# Tuning a minibinder against a phage tail assembly protein

The binder covers a largely helical surface of a phage tail assembly protein from Pseudomonas alcaligenes. Leucines, methionines and a phenylalanine form an oily patch there, bordered by charged side chains and a stretch of loop. The binder itself has 77 residues in three helices.

Target sequence: MSDAAGKAIVSLGGKDYIVRELSVAQLRSMMDSRAEYELLRHELFADLYLTDLPSFVNADLADIEALLPSQIEVLIAKVKEMNPHFFQLLARLKGMAAPVQ

Starting binder sequence: SEADKKLKRIFKESLKKARELFEQYGSREAQMKLVEYMRERAEEEGLDSIIKNLIFDIVAKQVLKERKRKKEAAEAQ

The two are predicted to dock like this:
Amino acid sequence: MSDAAGKAIVSLGGKDYIVRELSVAQLRSMMDSRAEYELLRHELFADLYLTDLPSFVNADLADIEALLPSQIEVLIAKVKEMNPHFFQLLARLKGMAAPVQ
Amino acid sequence: SEADKKLKRIFKESLKKARELFEQYGSREAQMKLVEYMRERAEEEGLDSIIKNLIFDIVAKQVLKERKRKKEAAEAQ
Repeated sequence: MSDAAGKAIVSLGGKDYIVRELSVAQLRSMMDSRAEYELLRHELFADLYLTDLPSFVNADLADIEALLPSQIEVLIAKVKEMNPHFFQLLARLKGMAAPVQ
Repeated sequence: SEADKKLKRIFKESLKKARELFEQYGSREAQMKLVEYMRERAEEEGLDSIIKNLIFDIVAKQVLKERKRKKEAAEAQ
């Protein structure tokens, strides 16, 4: 089997990207390193900042920013597929924060 | 669940603190102070750092959006 546990390949624009499941330690490091960004930046992509993607994908931020938004959405979809526990936790916490109308 | 009730309480209190901080300080300084508040709160409550950082992000975003809407409403008058 050529598939490694916790990794998947996404082909975009003739280039292959490796998308990985993060360990708990890697998730913690990513969360600790988040910078303060304008809401506009992460408003383009509902669940992740662009600056988060290099933790999940073997590409630097400049490479990711060169992609079309539709291509970035493909990467995000694969990131969610590979990291379901993290995104389930995020959704649960967002639900707890919403005020009851 | 009891865990959910605890987290909802922490969200409510953290939103109140964040609103106070953003009123007193510039956005960057307020966010830095909120990080420290959340760190202290997580130690007190026994929260995992990933959960603490997610709460921080959700709370800061909500307050920044509230402040943007308030500013836009005031300018419309």

Every structure and binding effect described here is a computational prediction, not a measurement. Each candidate adds mutations to the running best, initially the starting binder, and is compared with it.

## L15R+S27P

What's the verdict on L15R+S27P?

Prediction: Favourable, with improved binding. Binder L15, in the first helix, has no steady target contact, whereas arginine reaches out to hydrogen-bond with the backbone of target A97. Position 27, in the second helix, makes no steady contact before or after. Nearby, binder Q31 gains hydrogen bonds to the backbone of target A35 and Y37, and binder V35 meets target A35. Either mutation could be responsible, and both enter the running best.

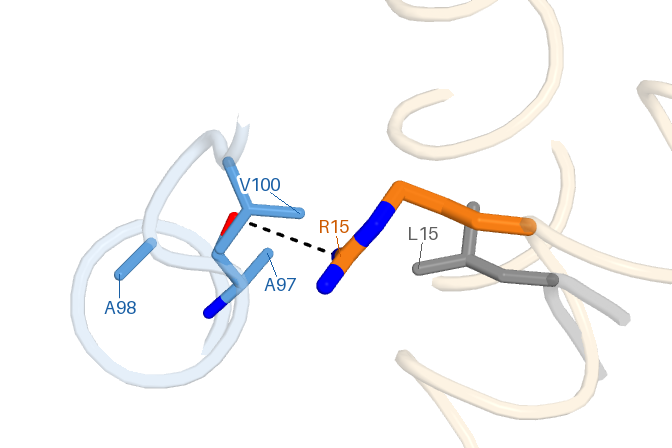
L15R beside target A97, A98 and V100, with the old side chain gray, the new one orange and target residues blue. In every panel, a dashed line is a polar contact in that particular model; the text counts only contacts that most of the models share.

## D57Y+I58A+A60V

Tighter or looser binding after D57Y+I58A+A60V?

Prediction: Much looser, with no reliable bound arrangement. In the running best's third helix, D57 forms a salt bridge with target R34 and a hydrogen bond with target Y49, I58 rests on target L93 and K94, and A60 grazes target L39. Replacing a charge with a bulky ring while shrinking a hydrophobic neighbour may spoil the fit, but the effects cannot be separated.

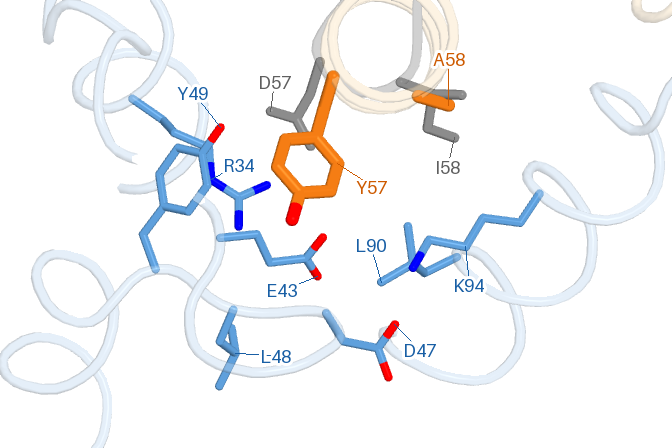
D57Y and I58A among target residues including R34, Y49, L90 and K94.

## D48E+L64R

Briefly: D48E+L64R and binding?

Prediction: The pair impairs it severely, and the binder cannot be placed with confidence. Binder D48, in a loop, normally pairs with target R28, while binder L64, in the third helix, lies against target L39 and L40. Glutamate keeps the charge but changes its reach, and arginine brings charge to an oily spot. Either could be costly.

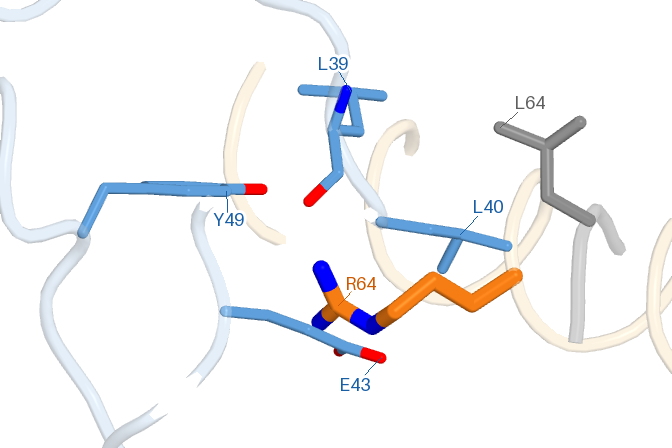
L64R laid onto the earlier design's pose, near target L39, L40, E43 and Y49.

## K8R+Q31S

Would K8R+Q31S tighten or loosen the grip on the target?

Prediction: Neither, likely. Arginine at binder position 8 leans on target M96 just as lysine does. The short serine at 31 gives up glutamine's backbone hydrogen bonds and only brushes target L39, which binder A60 now contacts. Those hydrogen bonds appear dispensable, and the running best stays.

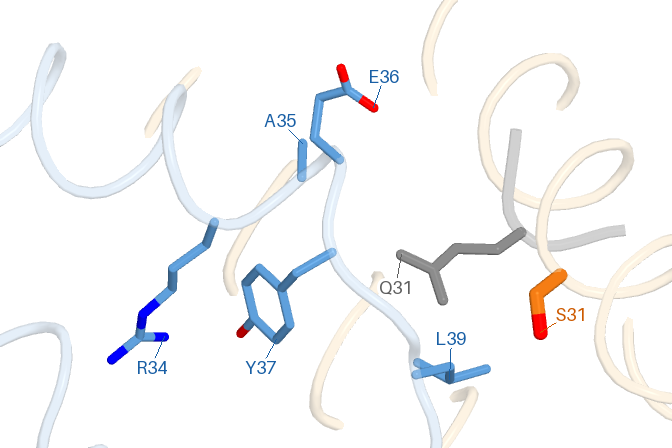
Q31S beside the target stretch that includes A35, Y37 and L39.

## L54E+D57S

What's the verdict on L54E+D57S?

Prediction: Unfavourable, with weaker binding. Binder L54 sits in the oily patch, against target M31, F86, L89 and L93. Glutamate finds a salt bridge with target R34 and touches L90 and L93, but leaves the other three. Serine at 57 loses aspartate's bonds to target R34 and Y49, and binder S49 lets go of target R28. The new salt bridge seems poor compensation.

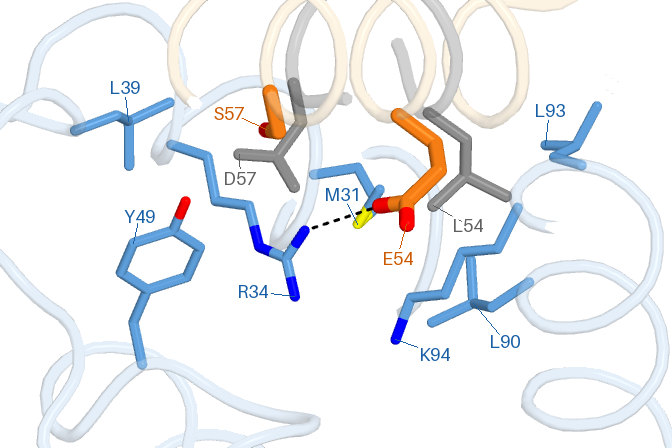
L54E and D57S with target residues including M31, R34, Y49 and L93.

## Q31G+I50P+L54E

Tighter or looser binding after Q31G+I50P+L54E?

Prediction: Far looser, and no trustworthy complex emerges. Glycine removes the binder side chain that bonds to target A35 and Y37, proline replaces an isoleucine resting on target R28, and glutamate again puts charge into the oily patch. Glycine and proline can also destabilize helices, so the binder's fold may suffer along with its interface.

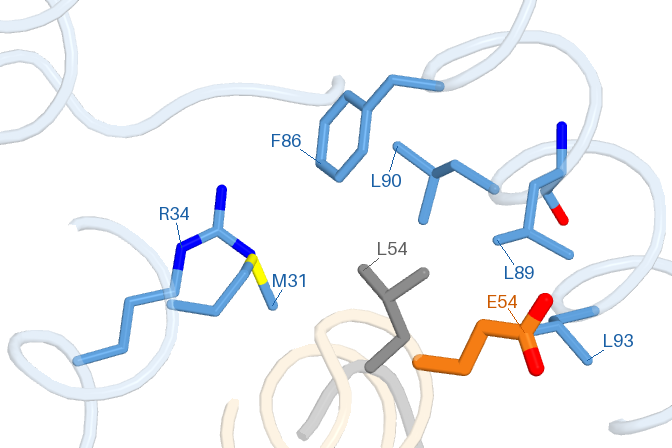
L54E laid onto the earlier design's pose, near target M31, F86, L89 and L93.

## N53M+L64V

Briefly: N53M+L64V and binding?

Prediction: No real effect. Methionine at binder position 53 keeps asparagine's contact with target M31 and trades a hydrogen bond to target D32 for contact with target A35. The smaller valine at 64 holds target L40 but loses L39, while binder K61 gains a hydrogen bond to target Y49. These small changes may cancel, and neither mutation is kept.

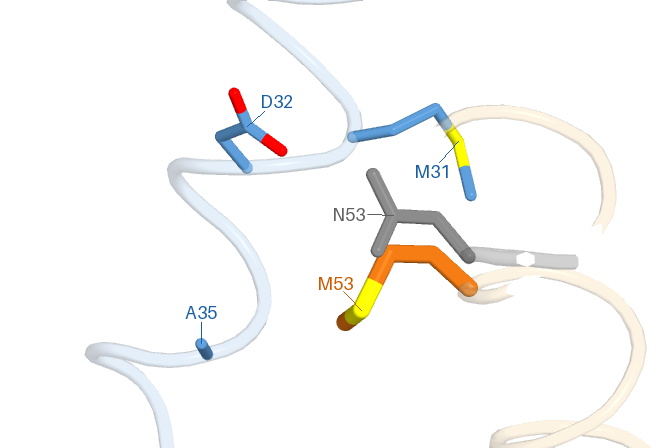
N53M next to target M31, D32 and A35.

## Q31M+D57S

Would Q31M+D57S tighten or loosen the grip on the target?

Prediction: Probably neither. Methionine at binder position 31 swaps backbone hydrogen bonds for packing against target E36, L39 and L40. Serine at 57 again forfeits the bonds to target R34 and Y49. Its being tolerated here points to L54E as the main problem in L54E+D57S, although methionine could be masking a loss. The running best is unchanged.

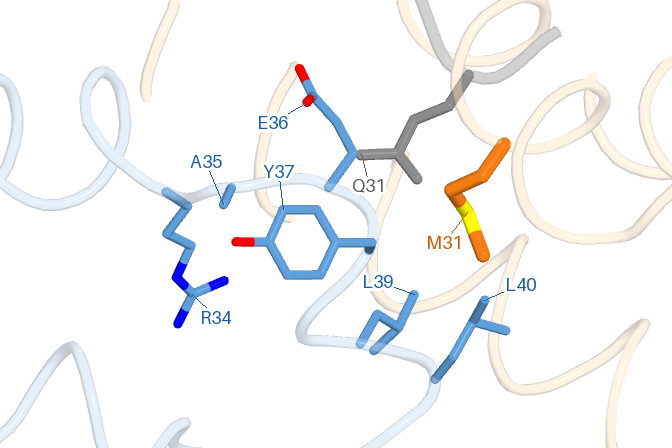
Q31M alongside target residues including E36, L39 and L40.

## R15I+K33R+L54K

What's the verdict on R15I+K33R+L54K?

Prediction: Strongly unfavourable, with much weaker binding. Isoleucine at binder position 15 cannot make arginine's hydrogen bond to target A97. Lysine at 54 touches target L90 and L93 but abandons M31, F86 and L89, and binder Q31 loses its backbone bonds. Position 33 remains without steady contact. The patch plausibly dislikes either sign of charge, though R15I may share the blame.

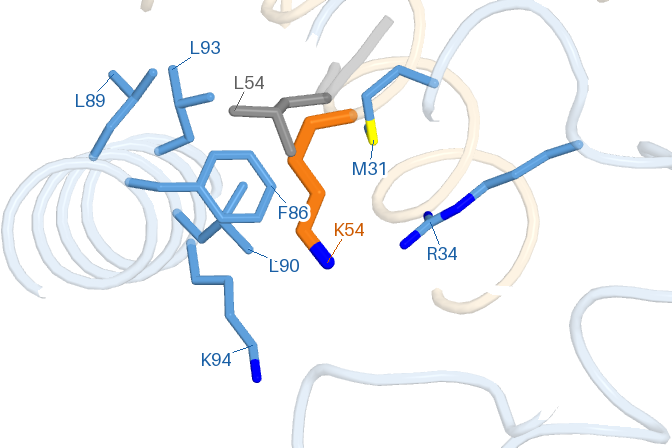
L54K amid target residues including M31, F86, L89, L90 and L93.

## Q31V+I51V+N53K

Tighter or looser binding after Q31V+I51V+N53K?

Prediction: Tighter. Valine at binder position 31 replaces glutamine's hydrogen bonds with packing on target E36, L39 and L40. Valine at 51 settles onto target L93, which isoleucine only skims. Lysine at 53 keeps target M31 but drops the bond to D32. Binder A60 gains target L39 and binder K61 bonds to target Y49, while binder D57 loses its salt bridge. Closer hydrophobic packing may explain the shared gain, and all three mutations join the running best.

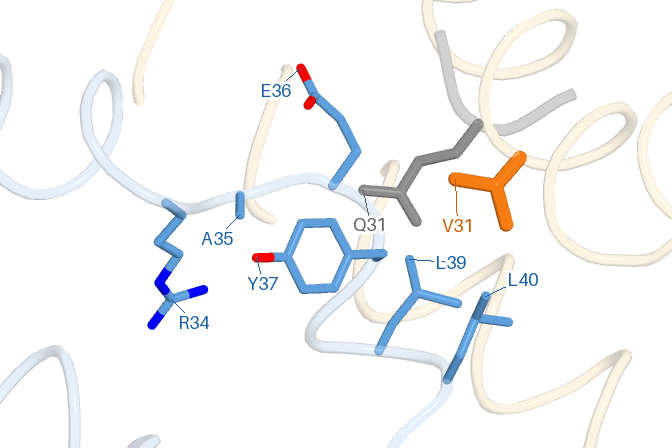
Q31V by target residues including E36, Y37, L39 and L40.

## F11H+K53R

Briefly: F11H+K53R and binding?

Prediction: The pair impairs it. Binder F11, in the first helix, covers target L93, M96 and A97. The more polar histidine keeps A97 and bonds to the backbone of L93, but loses M96. Arginine at 53 adds hydrogen bonds to the backbone of target M31, R34 and A35. Binder D57 regains its salt bridge, while the bonds from binder S49 and D57 to target R28 and Y49 break. The new polar contacts may not repay the lost hydrophobic cover.

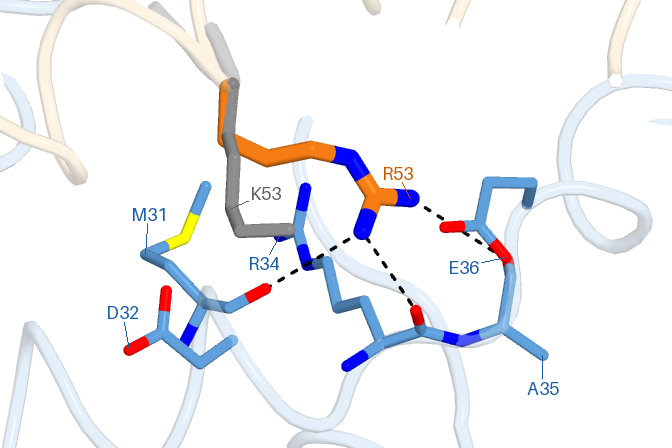
K53R near target residues including M31, R34 and A35.

## D4M+L7Q

Would D4M+L7Q tighten or loosen the grip on the target?

Prediction: Loosen it considerably. Both positions, early in the binder's first helix, still touch target M96. However, methionine cannot form the salt bridge that binder D4 makes with target R92 in the running best, and glutamine is a more polar partner for M96 than leucine. Either mismatch could account for the drop.

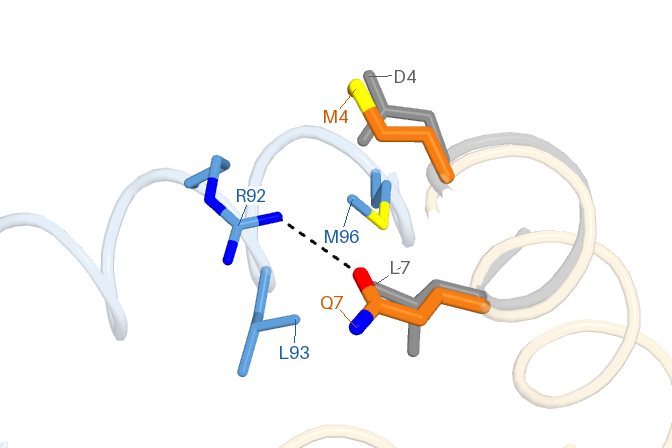
D4M and L7Q facing target R92, L93 and M96.

## V51M+A60F

What's the verdict on V51M+A60F?

Prediction: Very unfavourable, with far weaker binding. Methionine at binder position 51 adds target L89 to valine's contact with L93, and phenylalanine at 60 meets target L39 as alanine does. Elsewhere, binder V31 loses target E36 and L40, and binder D48 loses its salt bridge to target R28. The extra bulk may wedge the two surfaces apart.

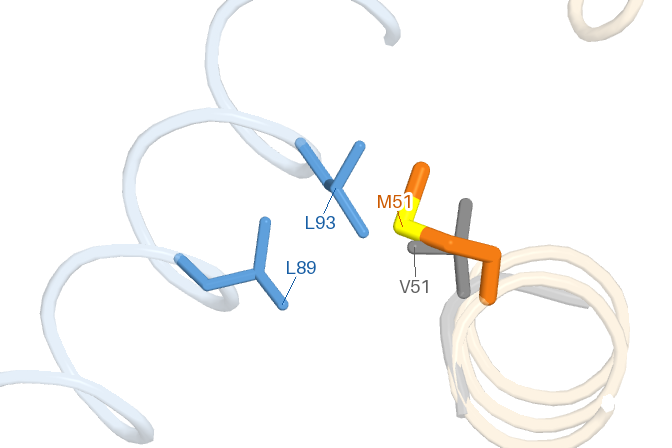
V51M against target L89 and L93.

## K12E+I55M

Tighter or looser binding after K12E+I55M?

Prediction: Neither, really. Neither original binder residue has a steady target contact. Glutamate at 12, in the first helix, just grazes target V100. Methionine at 55, in the third, reaches target L93, while binder I50 loses target M31. This looks like an even exchange, and the running best stands.

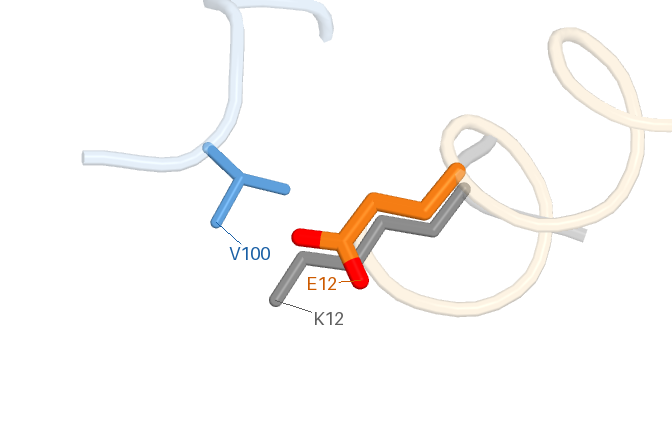
K12E near target V100.

## K12E+Y25E+I55M

Briefly: K12E+Y25E+I55M and binding?

Prediction: Essentially no effect. Binder position 25 lies in a loop and has no steady target contact as tyrosine or glutamate, and here position 12 has none either. Methionine at 55 again reaches target L93. The added negative charges presumably sit too far from the interface to matter, and nothing is carried forward.

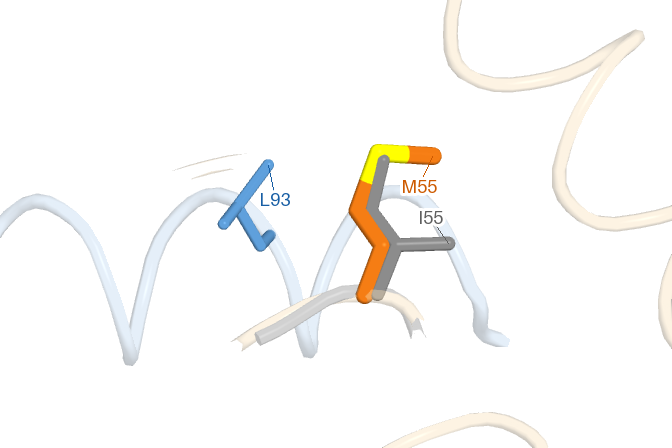
I55M beside target L93.

## Y25E+I55M

Would Y25E+I55M tighten or loosen the grip on the target?

Prediction: Most likely neither. With lysine retained at binder position 12, glutamate at 25 still stays clear of the target and methionine at 55 still touches target L93. K12E therefore seems not to have been hiding a benefit, and the running best remains.

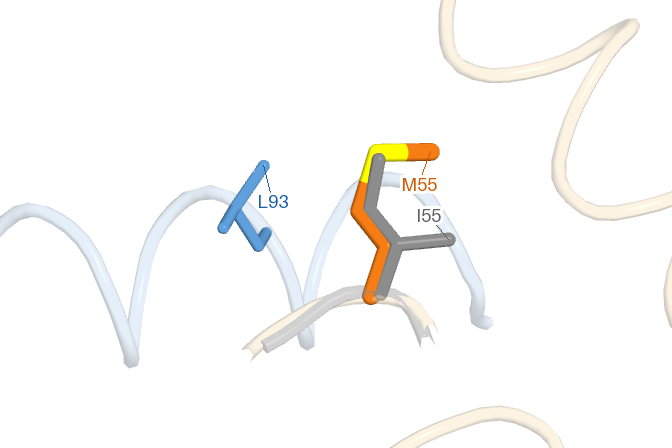
I55M shown with target L93.

## L54V+I58M+K68E

What's the verdict on L54V+I58M+K68E?

Prediction: Markedly unfavourable, with much weaker binding. Valine at binder position 54 touches target L90 and L93 but misses leucine's other partners, M31, F86 and L89. Methionine at 58 preserves the contacts with target L93 and K94, and position 68 has no steady contact either way. The shorter side chain at 54 is the likeliest cause, suggesting that this site needs reach as well as hydrophobicity.

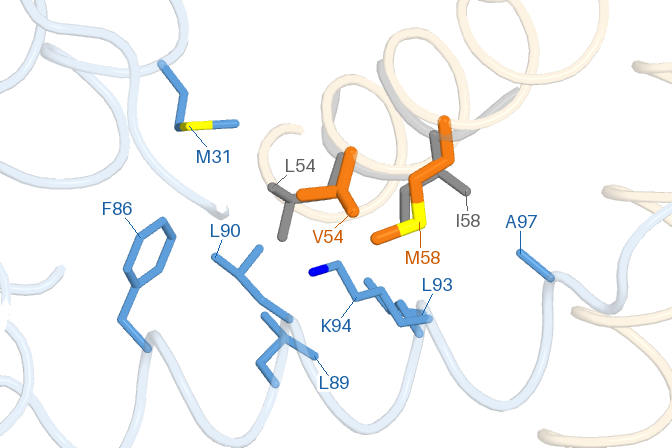
L54V and I58M with target residues including M31, F86, L89, L93 and K94.

## K52M+I55M

Tighter or looser binding after K52M+I55M?

Prediction: Tighter. Methionine at binder position 55 once more adds contact with target L93, while position 52, also in the third helix, has no steady contact before or after. Binder M32 gains target E36, binder K53 bonds to the backbone of target M31, and binder I50 loses M31. Since the other I55M candidates are neutral, K52M may help indirectly, but the contacts do not show how. Both mutations are kept.

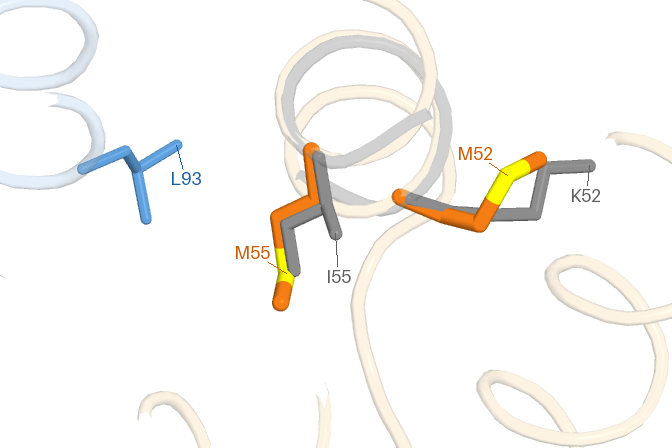
K52M and I55M with target L93.

## The final design

The overall best carries L15R+S27P+Q31V+I51V+K52M+N53K+I55M. It has a confidently modelled interface and is predicted to bind far better than the starting binder.

Final binder sequence: SEADKKLKRIFKESRKKARELFEQYGPREAVMKLVEYMRERAEEEGLDSIVMKLMFDIVAKQVLKERKRKKEAAEAQ

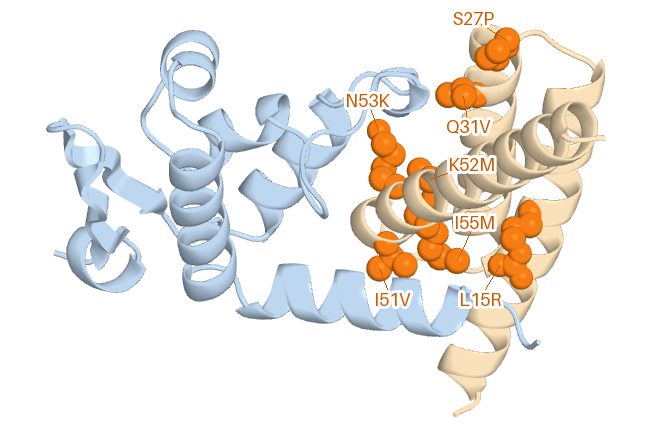
The whole final complex, with the target pale blue, the binder pale orange and side chains that differ from the start as orange spheres.

## What this target wants

The predictions favour a well-fitted hydrophobic centre. Binder L54 spans target M31, F86, L89 and L93, and every candidate that makes it charged or shorter fares worse. Binder V51, M55 and I58 surround target L93, while binder L7 and F11 cover target M96. At a second oily site, binder V31, A60 and L64 meet target L39 or L40. Position 31 accepts several kinds of side chain, with valine in the best design.

Around these sites, the predictions favour complementary polar partners: binder D4 for target R92, binder D48 and S49 for target R28, binder K53 for target E36, binder K61 for target E43 and Y49, and binder R15 for the backbone of target A97. Binder D57 bonds to target Y49, but its salt bridge appears optional.

The changes to avoid, inferred from mutations made in combination, are polar replacements at binder positions 7, 11 and 54, arginine at 64, added bulk at 51 and 60, loss of the acid at 4, and glycine at 31 or proline at 50. Extra hydrogen bonds or salt bridges bring no predicted gain in the candidates that also give up hydrophobic packing at 11 or 54.